Q: The target is riboflavin synthase from Bacteroidales: MFTGIVEEIGKVLSVRHGAHSEVLEISAGKVLEGTKTGDSIAVNGVCLTVTALGSSAFSADVMPQTLRRSALQTLRPGSEVNLERAMASGGRFGGHIVSGHTDACGRVVSLMPEDNAVVARITVPGDIMKYIAEKGSVTLNGASLTVSGLYPDGFSVSLIPHTRKSTTLGSLKAGDPVNVEVDMLARYIERLLVFGRATAVPGQESGSVMDGLRGKAGYGGPDGGGITEEFLRKNGF

The starting design is a 78-residue minibinder: SLEEMRKEMYDMNYLKLKLILALGKENKEMGVPKSNLREVIGEVMEWMENYILTIKNPKRRKKMEELYKKFKAFYDSL

The predicted pose of the binder on its target:
């Protein structure tokens, strides 16, 4: 488990390619304190197991599915990466709970200054948009952020000066790939809706959970496990 | 501000958790298999145990702990 609060920016020292996997060697300082082989470190929001430790670097394996589903496959010697140690017992600070498993590889569309912040617009595959809500949580390259806007093909976040200084998000450019993890709670909500639909009359349509939370008319039919205006009012939404 | 952001994130998480519990109860009434509900609610309870440890504000942490007790009561009824 991770928090999405990046502890330091590391640098890729080497990438060794196997037939289906990679071994990353990454420079680090702070995240090595108290770390042992077998521990987890999030690298750009991807949970990796430490396989070797040095005084100023660690090595981790990247499995084939992780490479296919993330922007880790684009890392080269000299690439900067966000680093966070896995949570020990006891929470450290605010944020949201982050699994360290990338849901999609998104892409930066634009970066627009707004006051002292930079608004980044990100495209993602359409199948994960149902988990993303305005003012909800999302993780970009391991950094926990609040969604500032929604679009049919993606979302926006506001990168405040602290985030731009403390993470690789300050160096984003249009066209860059980013690891995106959606909020785990949104995934659990969908799983319960799927269970309810499987019990309901076949062929009924459903809407997004976030549309239901915003008070839109119900979906999934009269008894289909959907979210209705009556259900929302009954449960104090 | 930072405090406003923390409050907004907490409020959204609290809302989502209330929804999960309400949906779980509705699913049980609809006859969704108890093993499916036990799996999801159990995983959410593990998520909540970790999340509660990150809440610095004592009033928010206590309120989330009270919601966790409702999850546990429901889980035990499955």
């Amino acid at each position: 488990m991770f928090t999405g609060i990046v502890e330091e920016i590391g640098k890729v020292l080497s990438v060794r390619h196997g037939a289906h996997s990679e071994v990353l060697e990454i420079s680090a300082g702070k995240v090595l304190e108290g770390t042992k082989t077998g521990d987890s470190i999030a690298v750009n929001g991807v949970c990796l197991t430490v396989t070797a430790l040095g005084s100023s670097a660690f090595s981790a394996d990247v499995m084939p599915q992780t490479l296919r589903r993330s922007a880790l496959q684009t890392l080269r010697p000299g690439s900067e990466v966000n680093l966070e140690r896995a949570m020990a017992s006891g929470g450290r600070f605010g944020g949201h709970i982050v699994s360290g498993h990338t849901d999609a590889c998104g892409r930066v569309v634009s970066l627009m200054p707004e006051d002292n912040a930079v608004v980044a617009r990100i495209t993602v595959p359409g199948d994960i948009m149902k988990y993303i809500a305005e003012k909800g949580s999302v993780t970009l390259n391991g950094a926990s952020l609040t969604v500032s806007g929604l679009y049919p093909d993606g979302f926006s976040v506001s990168l405040i000066p602290h985030t731009r200084k403390s993470t690789t998000l300050g160096s984003l450019k249009a066209g860059d790939p980013v690891n995106v993890e959606v909020d785990m709670l949104a995934r659990y909500i969908e799983r319960l809706l799927v269970f309810g639909r499987a019990t309901a009359v076949p062929g009924q349509e459903s809407g997004s959970v976030m549309d239901g939370l915003r008070g839109k008319a119900g979906y999934g039919g009269p008894d289909g496990g959907g979210i209705t205006e009556e259900f929302l009012r009954k449960n104090g939404f | 501000s930072l405090e406003e952001m923390r409050k907004e994130m907490y409020d959204m998480n609290y809302l989502k958790l209330k929804l999960i519990l309400a949906l779980g109860k509705e699913n049980k009434e609809m006859g969704v298999p108890k093993s499916n509900l036990r799996e999801v609610i159990g995983e959410v309870m593990e998520w909540m145990e970790n999340y509660i440890l990150t809440i610095k504000n004592p009033k928010r942490r206590k309120k989330m702990e009270e919601l966790y007790k409702k999850f546990k009561a429901f889980y035990d009824s499955l």

How does it sit on the target?

A: The structures and binding outcomes described here all come from a structure prediction model, not from measurement. Two binder helices lie against a mostly hydrophobic target helix. On the first, L17, L19, I20 and L23 cover target L185, I189, L192 and L193. On the second, V40 and V44 meet target Y188, E39 and E43 form salt bridges with target R191, and W47 and Y51 reach I97 in a target loop. This design is the template until a candidate outperforms it.

Q: N36, on the binder's second helix, rests against target F195. What does N36F do?

A: It is predicted to impair binding severely. The model cannot place this candidate with confidence, so there are no reliable contacts to explain the loss.

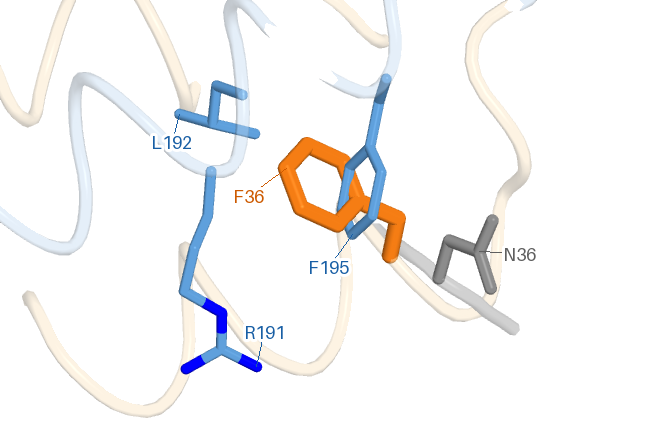
N36F is overlaid on the template's pose, with the old side chain gray, the new one orange, and target R191, L192 and F195 blue. The close-ups each come from a single predicted structure, whose polar contacts are dashed; only those that persist from model to model count as bonds in the text.

Q: Binder K56 sits in a loop, touching target F93. How does K56Q fare?

A: It is computed to be neutral. Glutamine keeps the F93 contact, which suggests that lysine's charge matters little here.

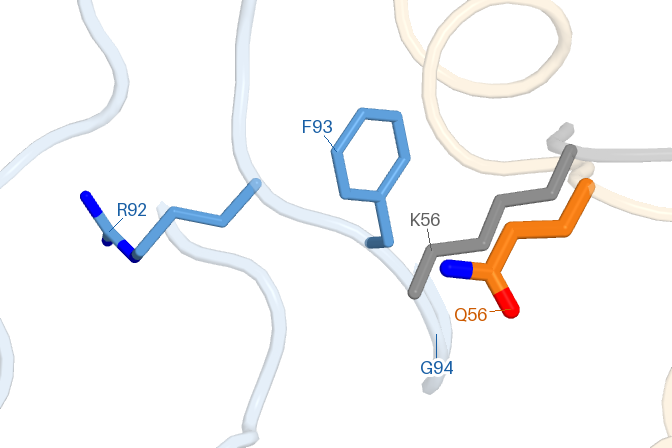
K56Q is shown with target R92, F93 and G94.

Q: What about L15I, where the binder's first helix meets target F237?

A: Predicted binding is about the same. Isoleucine only grazes F237, and binder L19 loses its contact with that residue, so this packing may contribute little.

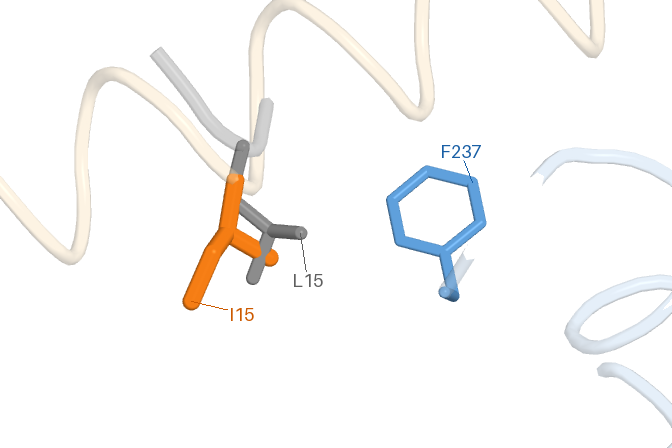
L15I appears beside target F237.

Q: Binder E26, on the first helix, has no consistent target partner. What happens with E26L?

A: It performs like the template in silico. Leucine reaches target I227 and F231, but they lie in a probably mobile tail, where added packing may be worth little.

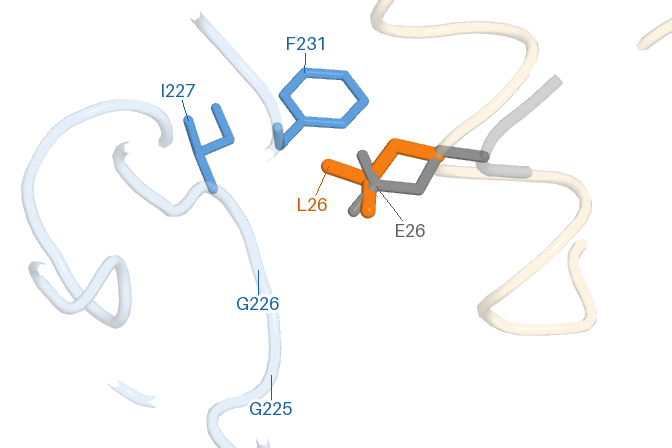
E26L is shown with target G225, G226, I227 and F231.

Q: Back at binder N36, beside target F195, what does N36I give?

A: This candidate is far less likely to bind, by the model, and has no dependable placement. Since aromatic and branched hydrophobic replacements both fare badly, asparagine's compact, polar side chain may be what suits this spot.

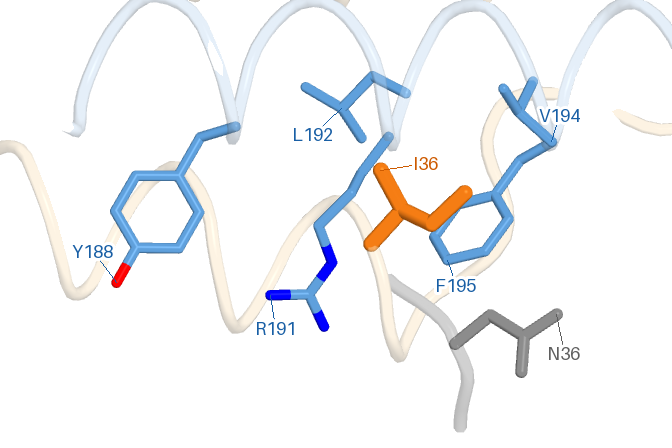
N36I is overlaid on the template's pose near target R191, L192, V194 and F195.

Q: M30, late in the binder's first helix, lies against target G196. And M30A?

A: Predicted binding hardly moves. Alanine just brushes target T199, while binder E29 gains a salt bridge with target K234. The methionine contact seems dispensable.

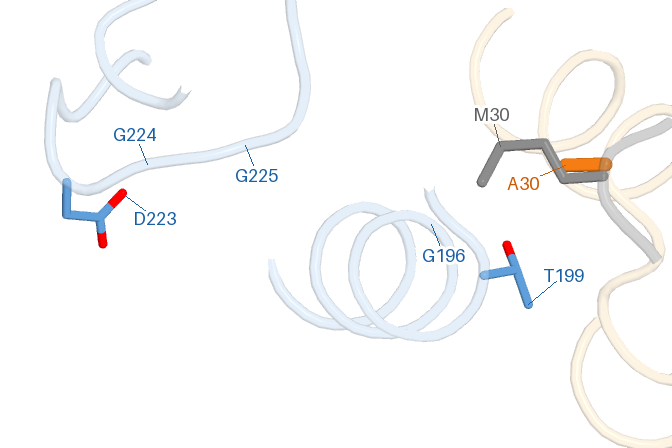
M30A is drawn with target G196, T199 and D223 to G225.

Q: How does K56H compare, at the binder's loop contact with target F93?

A: It matches the template in silico. Histidine touches F93 as lysine and glutamine do, so the position appears to accept varied polar side chains.

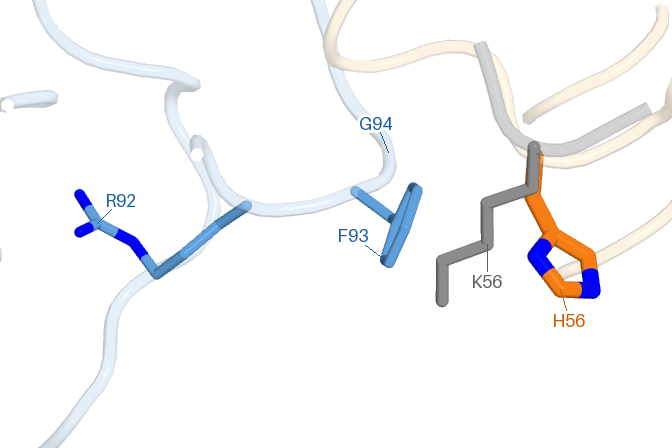
K56H appears with target R92, F93 and G94.

Q: Binder K16, on the first helix, forms a salt bridge with target D183 and touches target L185 and I189. What does K16M do?

A: It is predicted to improve binding, and this candidate becomes the template. Methionine gives up the salt bridge, keeps both nonpolar contacts and adds target A186. The site is largely hydrophobic, so burying lysine's charge probably costs more than the salt bridge repays. Methionine offers similar reach and flexibility without having to strip water from a charged group.

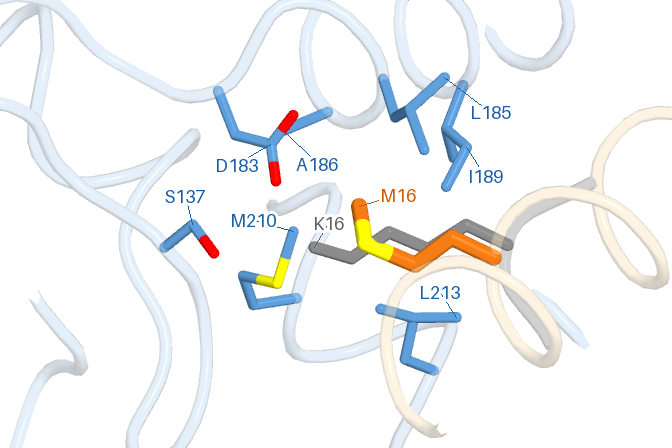
K16M is shown among target D183, L185, A186 and I189.

Q: In this template, first-helix L23 contacts target L192, L193, Y219 and F231. What about L23Y?

A: The mutation is computed to be neutral. Tyrosine keeps target L192 and L193 and exchanges the others for I189, M210 and L213, while binder A22 and E26 lose target F231. The gains and losses may cancel.

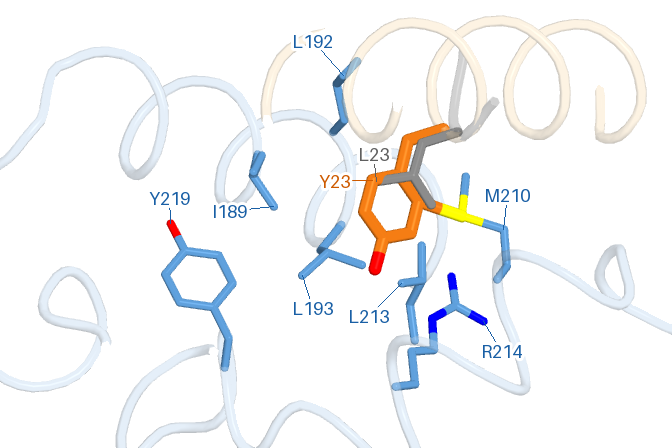
L23Y is drawn with target I189, L192, L193, M210 and L213.

Q: Binder I20, a helical turn earlier, sits against target L185, I189 and L192. How does I20L do?

A: It is about as likely to bind, by the model. Leucine trades target L192 for Y188, plausibly covering a similar hydrophobic area with a different shape.

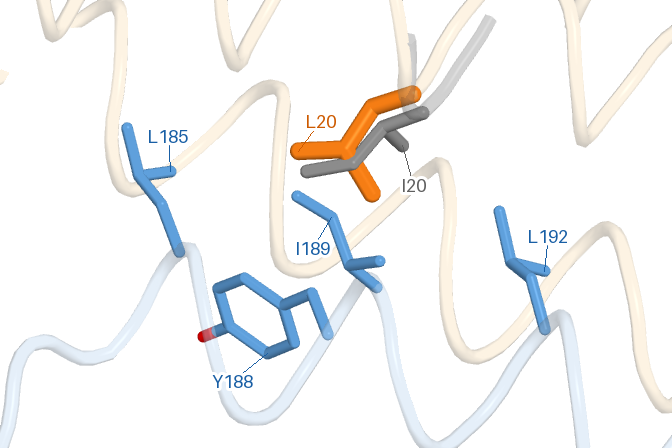
I20L appears with target L185, Y188, I189 and L192.

Q: Binder E26 now touches target Y219 and F231 and forms a salt bridge with target K234. What follows from E26R?

A: Predicted binding stays level. Arginine loses the salt bridge but keeps F231 and hydrogen-bonds to the backbone of target G225 and G226. With leucine also neutral earlier, this position seems to have little chemical preference.

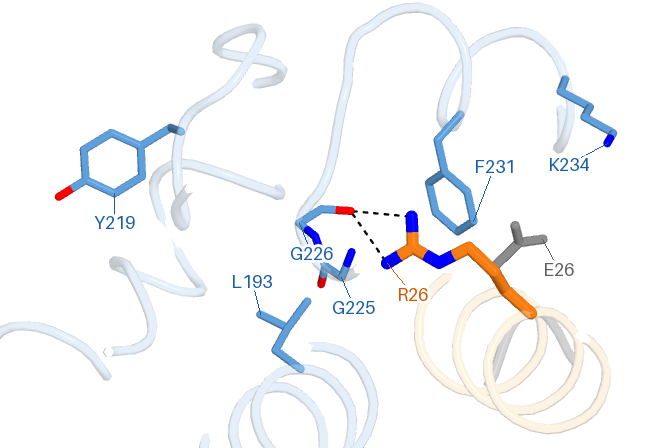
E26R is shown with target Y219, G225, G226, F231 and K234.

Q: M12, on the binder's first helix, leans on target strand residues K135 and G136. And M12K?

A: It ties with the template in silico. Lysine hydrogen-bonds to target S137, and contact with target F237 shifts from binder L15 and L19 to A22. The new bond may merely offset the lost packing.

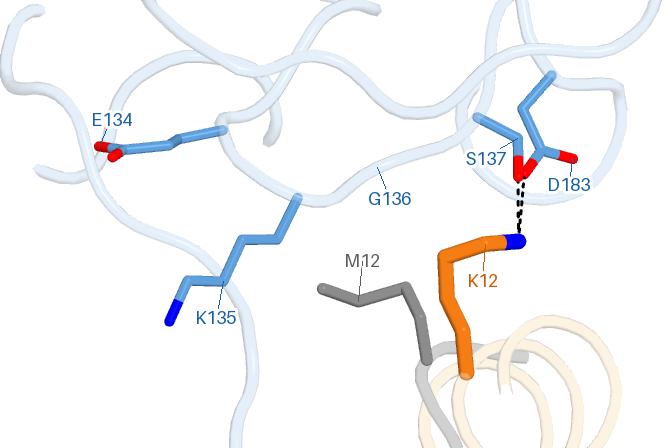
M12K is drawn with target E134 to S137 and D183.

Q: Binder E43, on the second helix, touches target Y188 and pairs with the charge of target R191. What does E43R do?

A: It is predicted to bind about equally well. Arginine keeps the Y188 contact but puts a positive charge near R191. The contacts do not explain why this is tolerated, though water may screen the repulsion.

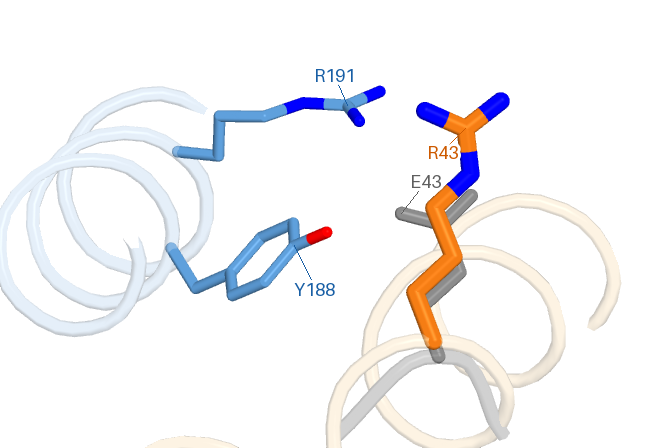
E43R appears beside target Y188 and R191.

Q: Nearby, binder V40 nestles among target Y188, R191, L192 and F195. How does V40L fare?

A: There is no appreciable predicted change. Leucine loses Y188, and binder E39 loses its salt bridge with R191. Together with E43R, this suggests that neither salt bridge to R191 is essential by itself.

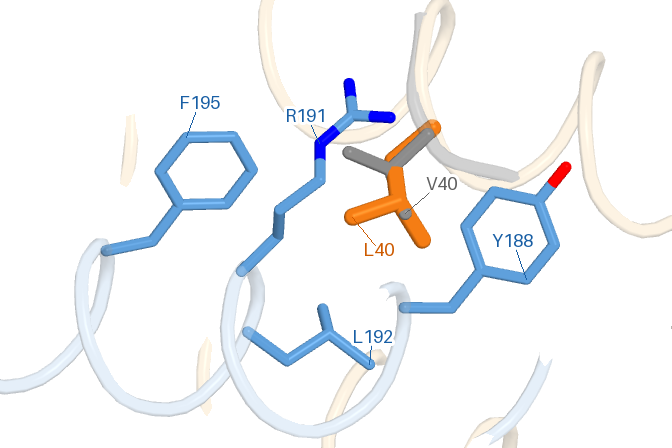
V40L is shown with target Y188, R191, L192 and F195.

Q: R6, early in the binder's first helix, only skims target G94. What about R6Y?

A: It outperforms the template in silico and is carried forward alongside K16M. Tyrosine lies against target I5, G94 and G95. Elsewhere, binder M9 gains target S144 and binder N50 gains target M87, while binder T54 loses target R92. Glycines leave their backbone accessible, so a flat ring probably settles on this loop better than a flexible, charged chain.

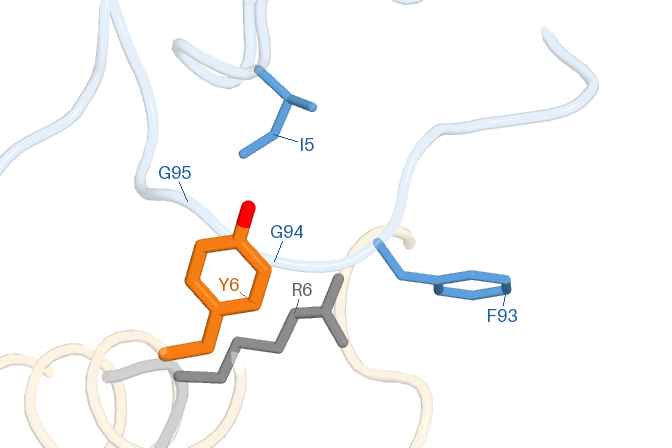
R6Y is drawn with target I5, F93, G94 and G95.

Q: On the new template, binder M30 contacts target G196 and A200. What does M30A do here?

A: It is again computed to be neutral. Alanine makes only glancing contact with target T199. The same result on two templates strengthens the inference that a long side chain is unnecessary here.

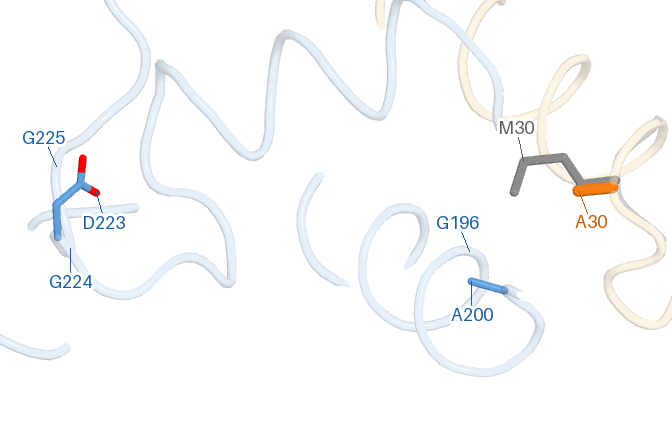
M30A appears with target G196, A200 and D223 to G225.

Q: G24, within the binder's first helix, is just in reach of target L192. And G24A?

A: Binding is predicted to be much the same. Alanine generally suits helices better than glycine, but its methyl group still scarcely meets L192 and seems to add little to the interface.

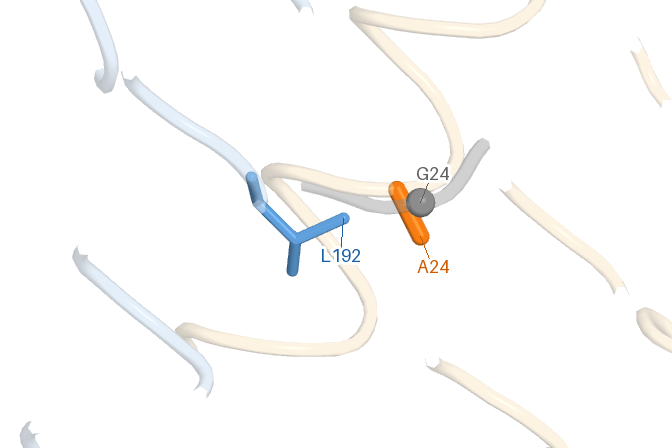
G24A is shown beside target L192.

Q: Binder M12 now lightly brushes target E134, K135 and G136. What happens with M12W?

A: The candidate is about as likely to bind as the template, by the model. Tryptophan spreads over target A133, K135, G136, I227 and L232, while binder M16 loses target A186. As with lysine at this position, new contacts may come at the expense of existing ones.

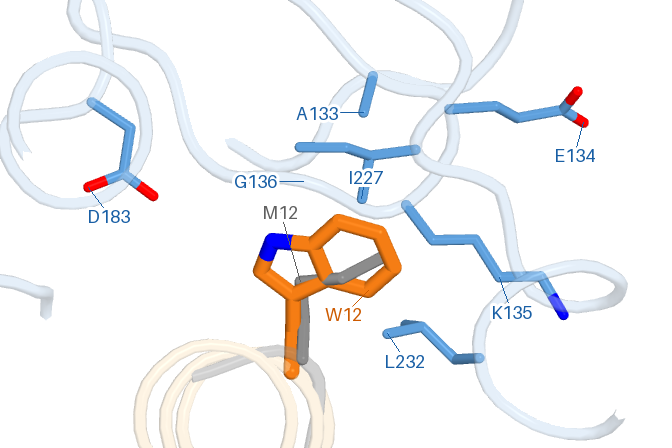
M12W is drawn with target A133 to G136, I227 and L232.

Q: Which design comes out best overall?

A: The one carrying R6Y+K16M, which is predicted to bind better than the starting design and has a confidently modelled interface. Its sequence is: SLEEMYKEMYDMNYLMLKLILALGKENKEMGVPKSNLREVIGEVMEWMENYILTIKNPKRRKKMEELYKKFKAFYDSL

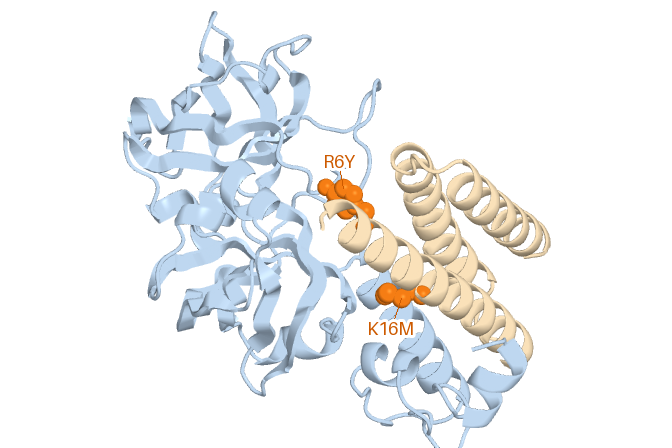
The whole complex is shown with the target pale blue, the binder pale orange and the R6Y+K16M side chains as orange spheres.

Q: What does this target want from a binder?

A: The predictions favor a hydrophobic face against target L185, Y188, I189 and L192, supplied by binder M16, L17, L19, I20, L23, V40, V44 and W47. Of these, L17, L19, V44 and W47 are implicated by their contacts alone. Uncharged methionine is preferred to lysine at binder position 16, even at the price of a salt bridge, and tyrosine is preferred to arginine at position 6, against the target loop at G94 and G95.

Binder positions 12, 26, 30, 43 and 56 tolerate changes of size or charge without predicted gain, as positions 15, 20, 23 and 40 tolerate reshaped packing. The change to avoid is a bulky hydrophobic residue at binder position 36, where the predictions favor keeping asparagine despite its aromatic neighbour, target F195.